Edits to a minibinder against a bacterial DNA/RNA non-specific endonuclease

The target was a bacterial DNA/RNA non-specific endonuclease: MSDSAFDKTGKLKPNVKYKTGEFGYHGETDELGRLSRSHTDDLKISTKDRLPHKAKTPGKLKGDHAGHIFGDRFGGSADLDNIVSQLSSVNLSKFKKIENQWAKALKEVPPKSVKVDVKVNYKGNDVRPSSFEVLWKINGEPKRLKISNIK

The starting design was an 82-residue minibinder: MKNKKKKLKKYKLTFYNAEYPDRVFDVIVIDDEDLEDKILDSIEEFLEKNPGKYGPEDQIDEIIKYLLKKGVILSSEYIKKI

This is the structural model for those sequences.
């Protein structure tokens, strides 16, 4: 069991599984120490104020945003164990659209259950994600979306 | 000539960026069941047509201009933040 996703230099350790964020969401790294998967069986709404998050993300290109895998409103970590380089359109639109669906489901009366599994893909040895495969279930009904992070 | 009457709605549009404080606008929109998706689709369209063209400070203002030009929002008022 790993207590921290980060080594002494502040970089993600390779081949670890960890818990992260306010609600202990699950994260994983691959053999190159890249954030490769984030998942939870029980997505929750945070009631805490938004926190500043890391701006310097691996492989960040001009115009990229430092984007959460699990958003701040869900209590996602503000550190590199949950923050990656994203196209601004991914951050401001494509991810936000599915997060809005999750938040809407969680705020229903009675709340629906939401499970989320995000795979982070890379090309070769790149440290910047090339795409995200997002699978989720709302009250057990599965949905999926592949989000390209290149262009 | 009279157009079909539309219900207007005030909507709070927020942009998050790690390098500066969040930006919030009060915008007037036509109340529509697909409102949020239409706004996000238009933001996505703008950003994908202009990859890397604007820095973080200018990007948001240019998005607002685009949304106004397309008629997706009818007006905007920047809410000053500290």
């Amino acid at each position: 069991m790993s207590d921290s996703a980060f080594d002494k230099t502040g970089k993600l350790k390779p081949n670890v599984k960890y818990k992260t964020g306010e609600f202990g969401y699950h994260g994983e790294t691959d053999e190159l120490g890249r954030l490769s998967r984030s998942h939870t069986d029980d997505l929750k709404i945070s009631t805490k104020d938004r926190l500043p998050h890391k701006a310097k993300t691996p492989g960040k290109l001009k115009g990229d945003h430092a984007g959460h895998i699990f958003g701040d409103r869900f209590g996602g970590s503000a550190d590199l164990d949950n923050i990656v380089s994203q196209l601004s359109s991914v951050n401001l639109s494509k991810f936000k659209k599915i997060e809005n669906q999750w938040a809407k489901a969680l705020k229903e009366v009675p709340p629906k259950s939401v499970k989320v599994d995000v795979k982070v893909n890379y090309k070769g040895n790149d440290v910047r994600p090339s795409s995200f495969e997002v699978l989720w279930k709302i009250n057990g009904e599965p949905k999926r979306l592949k989000i390209s992070n290149i262009k | 000539m009279k157009n079909k009457k539309k219900k207007l709605k005030k909507y709070k549009l927020t942009f998050y960026n790690a390098e500066y404080p969040d930006r919030v606008f009060d915008v007037i929109v036509i109340d529509d069941e697909d409102l949020e998706d239409k706004i996000l689709d238009s933001i996505e369209e703008f950003l994908e047509k202009n990859p890397g063209k604007y820095g973080p400070e200018d990007q948001i203002d240019e998005i607002i201009k685009y949304l106004l030009k397309k008629g997706v929002i009818l007006s905007s008022e920047y809410i000053k933040k500290i």

Every verdict on binding came from a prediction, with structures and outcomes alike computed rather than measured.

The first mutant, L40K/E44T, was computed to be strongly unfavorable against the starting design, which remained the incumbent. Both positions lay on the binder's first helix. L40 had rested against target S93, K96 and K97, while E44 had hydrogen-bonded to S93 and formed salt bridges with target K94 and K97. The mutant could not be placed reliably. Adding a positive charge and removing a negative one probably suited this lysine-rich helix poorly, although the pair did not separate the two effects.

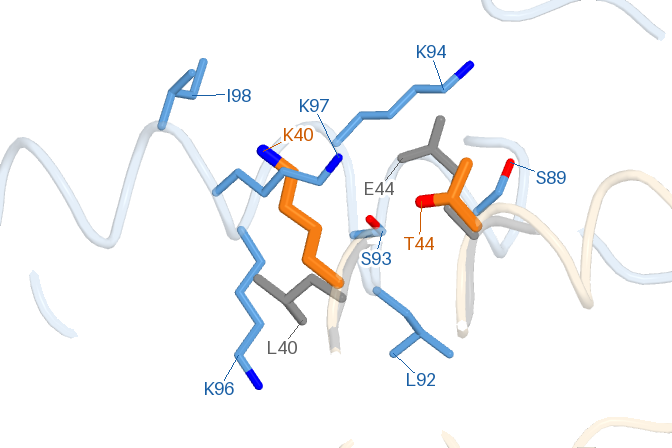
L40K/E44T laid onto the earlier pose near target S93, K94, K96 and K97, with old side chains gray, new ones orange and target residues blue. Only one of the repeated predictions is pictured each time, with dashes for its possible hydrogen bonds; only those that persist from model to model count as bonds in the text.

N17T was computed to be favorable and became the incumbent. In the loop after the binder's first strand, asparagine had only grazed target R50 and H65, whereas threonine made a backbone hydrogen bond to R50. Nearby, binder E19 gained packing against target H65 and a hydrogen bond to the backbone of target A66, and binder P51 met target K151. The benefit may have come from how the whole loop settled.

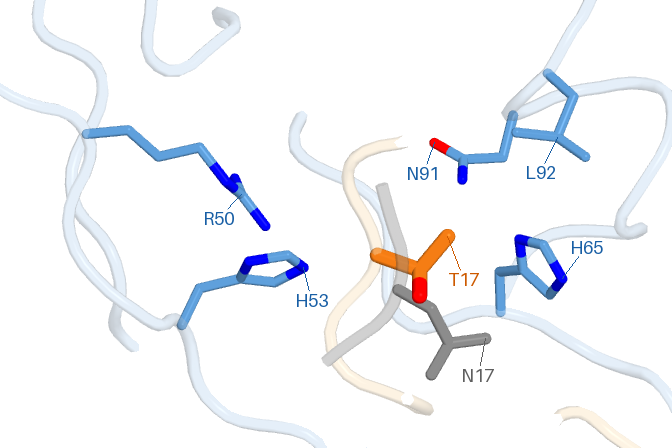
N17T beside target R50, H53, H65, N91 and L92.

The calculation found Q59E favorable, and it was carried forward with N17T. On the binder's second helix, glutamate kept the hydrogen bond that glutamine had made to target H65, while binder E36 gained one to target N100. The two side chains have nearly the same shape, so the negative charge plausibly suited the histidine and the generally basic site.

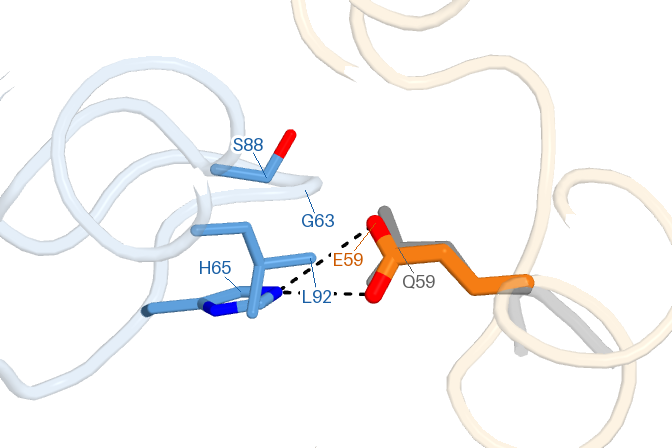
Q59E with target G63, H65, S88 and L92.

E19R was predicted to be unfavorable and was dropped. The binder's loop glutamate had formed a salt bridge with target K60, lain against H65 and accepted a hydrogen bond from the A66 backbone. Arginine did none of this and merely brushed target A55, and binder D22 lost its packing against target R50. A positive side chain was presumably a poor fit where a lysine and a backbone amide had engaged a carboxylate.

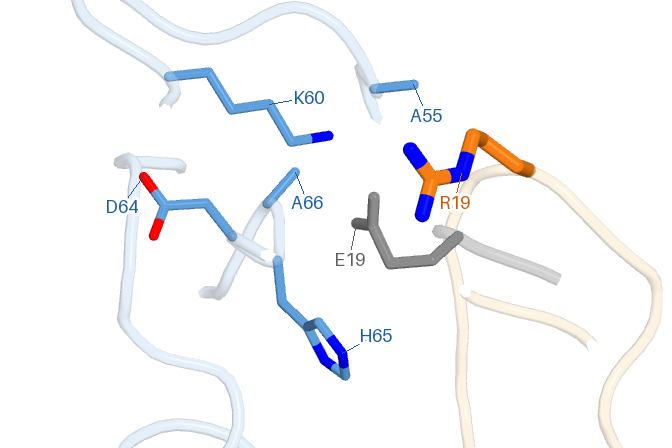
E19R near target A55, K60, H65 and A66.

For F15L/E19Q, the computed outcome was strongly unfavorable. F15, on the binder's first strand, had leaned on target L92, but leucine found no lasting partner. Glutamine at 19 gave up the contacts with target K60, H65 and A66, and binder A18 no longer packed against target A55. Either the smaller hydrophobic group or the missing charge could have contributed.

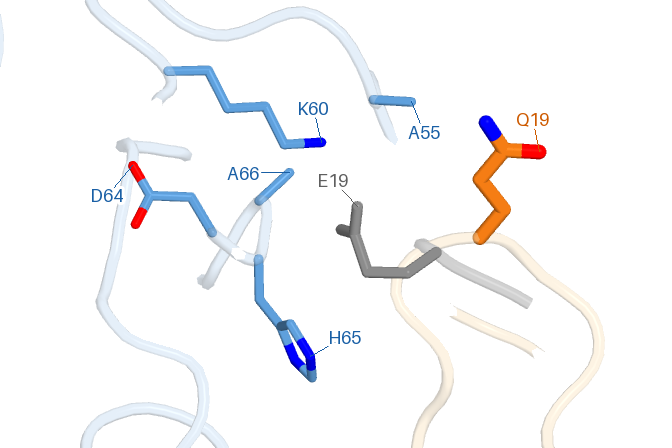
The E19Q edit near target A55, K60, H65 and A66.

E36D/E59D was computed to be roughly neutral, so the incumbent kept both glutamates. Shortening the binder's first-helix residue 36 removed its hydrogen bond to target N100, while aspartate at 59 still reached target H65. Packing against that histidine was gained by binder P56 and lost by binder E19. The N100 bond therefore seemed dispensable, unless the other changes compensated for it.

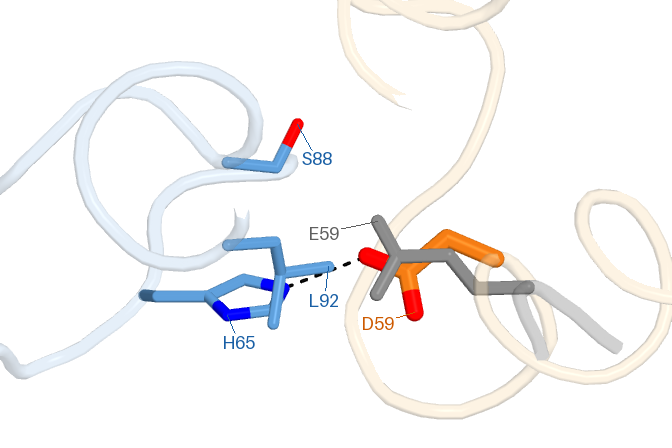
The E59D edit beside target H65, S88 and L92.

E19A came out unfavorable in the calculation. Alanine lost the glutamate's hold on target K60, H65 and A66 and only skimmed target R50. A new backbone hydrogen bond from binder Y16 to target N91 did not make up the difference. Since alanine adds neither bulk nor positive charge, losing the glutamate's interactions appeared sufficient to hurt.

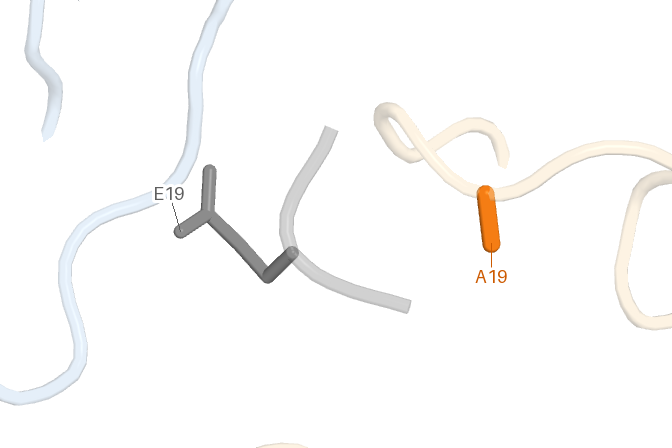
E19A with the old binder laid onto the new pose and no target residue close enough to be drawn.

L40M was computed to be strongly unfavorable. Methionine preserved the backbone hydrogen bond to target S93 and the packing against K97, but lost the packing against K96. Branched leucine may have fitted better between the aliphatic stems of those target lysines than a flexible, unbranched chain did. Even so, the modest change in contacts did not fully explain so large a penalty.

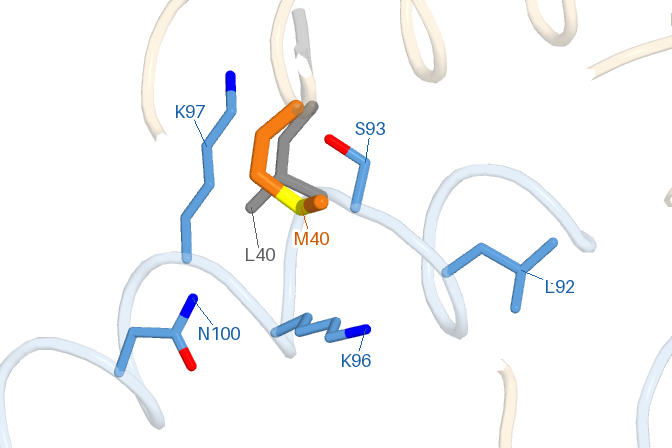
L40M among target L92, S93, K96, K97 and N100.

The prediction for E59K was strongly unfavorable. Binder E59 had hydrogen-bonded to target H65, but with lysine there the binder had no dependable placement, so new contacts could not be read. Glutamate had improved on glutamine, and aspartate had been tolerated in a pair, which suggested a preference for negative charge at this position.

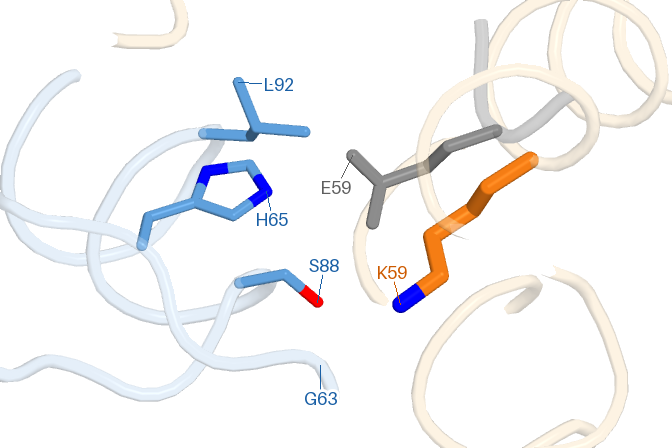
E59K with target G63, H65, S88 and L92.

F15R was likewise computed to be very unfavorable. Arginine traded the phenylalanine's packing against target L92 for a salt bridge with target D72 and a backbone hydrogen bond to K96, but brought its charge close to target R50. Binder T14 lost its own backbone bond to K96, and binder E19 and D22 lost packing against target H65 and R50, respectively. Repulsion and lost packing apparently outweighed the new salt bridge.

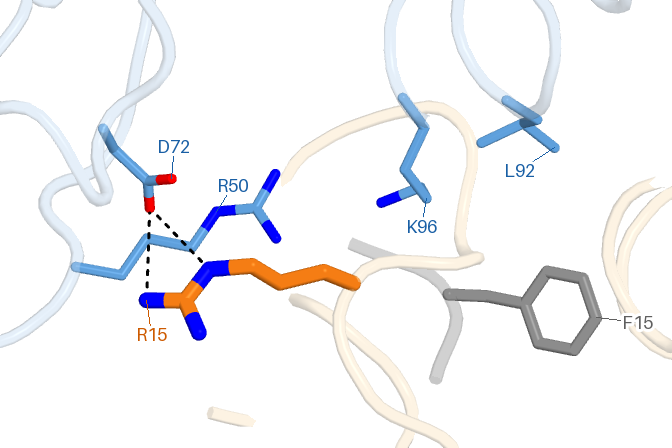
F15R among target R50, D72, L92 and K96.

The reversion T17N was computed to be unfavorable, and threonine stayed. Binder T17 had only light contacts in the incumbent, whereas asparagine now lay against target H65 and hydrogen-bonded to it. Meanwhile, binder E19 lost its contacts with target H65 and the A66 backbone. This mirrored the earlier gain and supported the idea that threonine helped indirectly, by letting E19 seat itself.

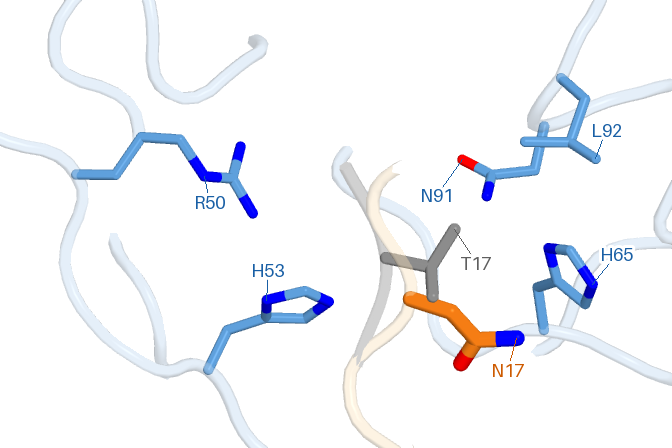
T17N beside target R50, H53, H65, N91 and L92.

On its own, L40K gave a strongly unfavorable prediction. Where leucine had fitted against target K96 and K97, the mutant yielded no trustworthy arrangement of the complex. The lysine was thus damaging even with binder E44 intact, probably because it replaced hydrophobic packing with a positive charge facing other lysines.

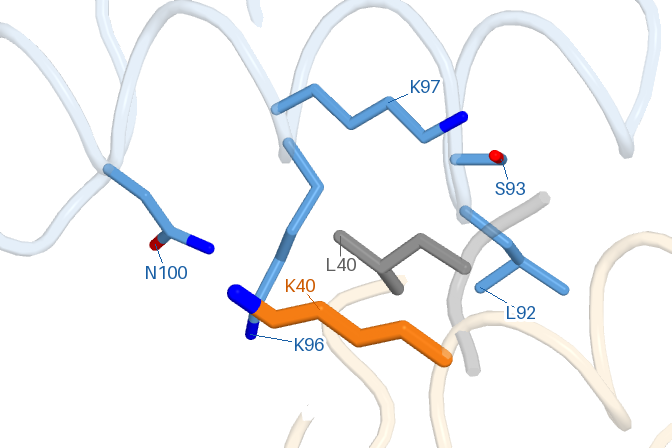
L40K among target L92, S93, K96, K97 and N100.

Y16K/I63V was computed to be favorable, and both edits joined N17T and Q59E in the incumbent. Lysine in the binder's loop lay against target R50, as tyrosine had. On the second helix, isoleucine had just reached target L92, and valine made no persistent contact. Binder D22 also lost its packing against R50. These contacts did not explain the gain, and neither edit could be credited alone.

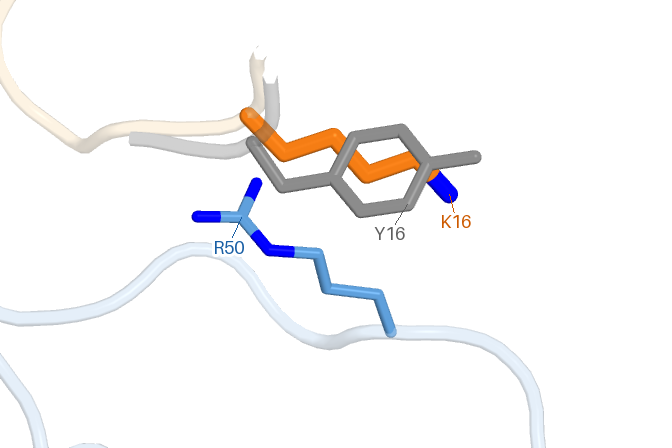
The Y16K edit beside target R50.

Against this incumbent, K16D/P56H was predicted to be unfavorable. Aspartate still rested on target R50. In another binder loop, histidine at 56 gained a hydrogen bond to the backbone of target D64, where proline had had no stable partner. Binder E36 lost its bond to target N100, but a similar loss had been tolerated before, so the cause was unclear.

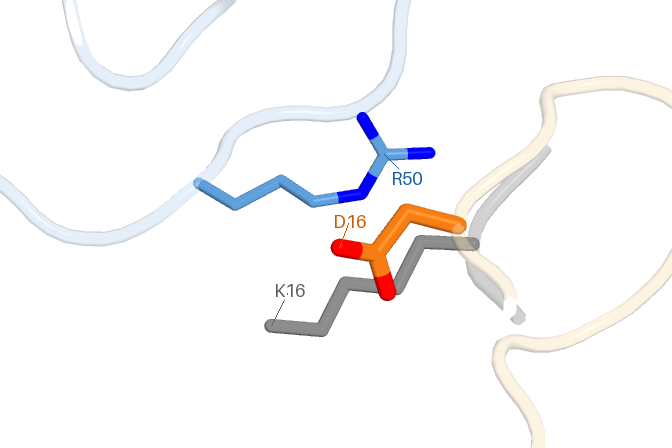
The K16D edit of K16D/P56H beside target R50.

K16D alone was also computed to be unfavorable, showing that the penalty did not require P56H. Packing against target R50 persisted, while binder P51 came away from target K151. An acid beside an arginine might look attractive, but no salt bridge formed here, and the local contacts offered no clear reason to prefer lysine.

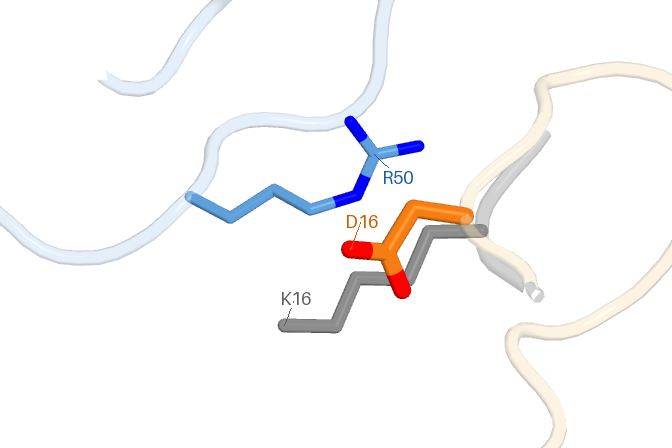
K16D beside target R50.

The calculation rated K16D/A18G unfavorable. This time aspartate did form a salt bridge with target R50, plus a backbone hydrogen bond to N91, but it also approached the like charge of target D72. Binder A18 had nestled against target H53 and A55, which glycine scarcely reached. Contacts with target H65 and the A66 backbone passed from binder E19 to T17. The missing methyl group may have let the loop shift, though K16D already carried a penalty by itself.

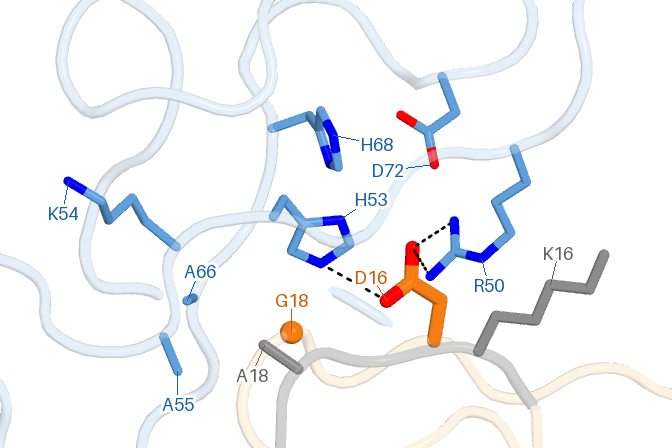
K16D/A18G with target R50, H53, A55, A66 and D72.

A18G/D22A was computed to be unfavorable. Glycine again loosened the contact with target H53 and A55, and alanine at loop position 22 removed a salt bridge with target R50. Binder K16 gained a salt bridge with target D72 and a backbone bond to N91, and binder T17 settled against target H65. However, binder E19 lost its H65 and A66 contacts, and binder E48 its packing against target S89. Both glycine mutants disturbed E19 similarly, hinting that alanine helped shape the loop, but neither isolated A18G.

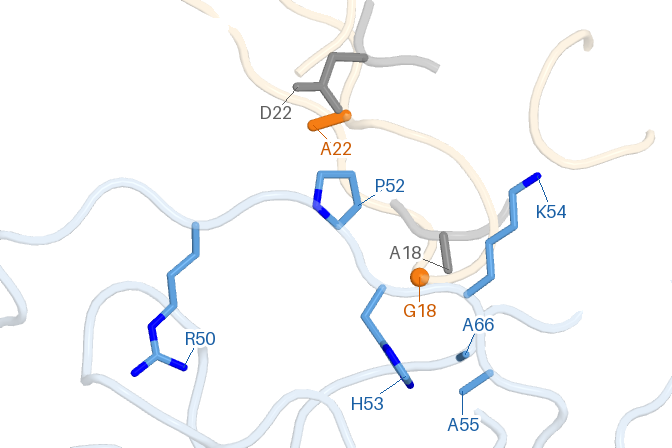
A18G/D22A with target R50, P52, H53, A55 and A66.

For E19D, the computed result was unfavorable. Aspartate kept the salt bridge with target K60 but lost the packing against H65 and the hydrogen bond to the A66 backbone, and binder T17 took up contact with H65. Charge alone was apparently insufficient, and glutamate's extra methylene probably let it reach the lysine and the backbone together.

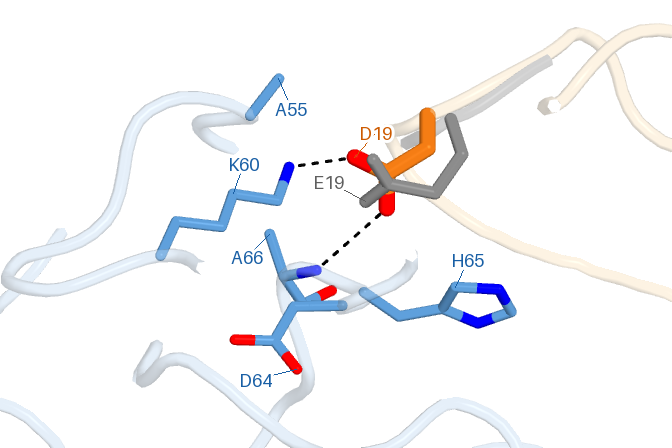
E19D near target A55, K60, H65 and A66.

The best design overall carried Y16K/N17T/Q59E/I63V and was computed to be far more favorable than the start, with a confidently predicted interface: MKNKKKKLKKYKLTFKTAEYPDRVFDVIVIDDEDLEDKILDSIEEFLEKNPGKYGPEDEIDEVIKYLLKKGVILSSEYIKKI

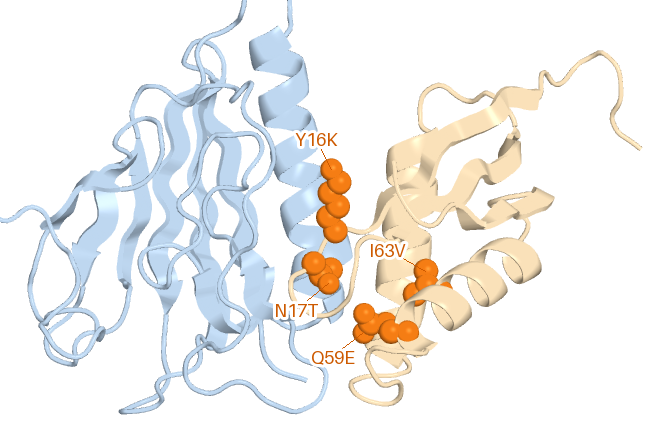
The whole final complex, with the target pale blue, the binder pale orange and the side chains of Y16K/N17T/Q59E/I63V as orange spheres.

Taken together, the predictions favored a binder that met this basic surface with well-placed acids and snug hydrophobic packing. On the binder's first helix, that meant leucine at 40 against target S93, K96 and K97. Around it, binder D41, E44 and E48 paired with target K94 and K97, and binder L47 covered target S88, S89 and L92, although none of these was tested alone. On the second helix, an acid at 59 was preferred opposite target H65.

In the binder's loop, the predictions favored a full-length glutamate at 19 for target K60, H65 and A66, supported by threonine at 17. Lysine was preferred to aspartate at 16, though its gain over tyrosine was seen only together with I63V. Paired edits also argued for keeping binder A18 against target H53 and A55, and binder D22 against target R50. The changes to avoid were positive charge at binder positions 15, 19, 40 or 59, methionine at 40, and a shorter or neutral residue at 19, while phenylalanine remained the safest choice at 15.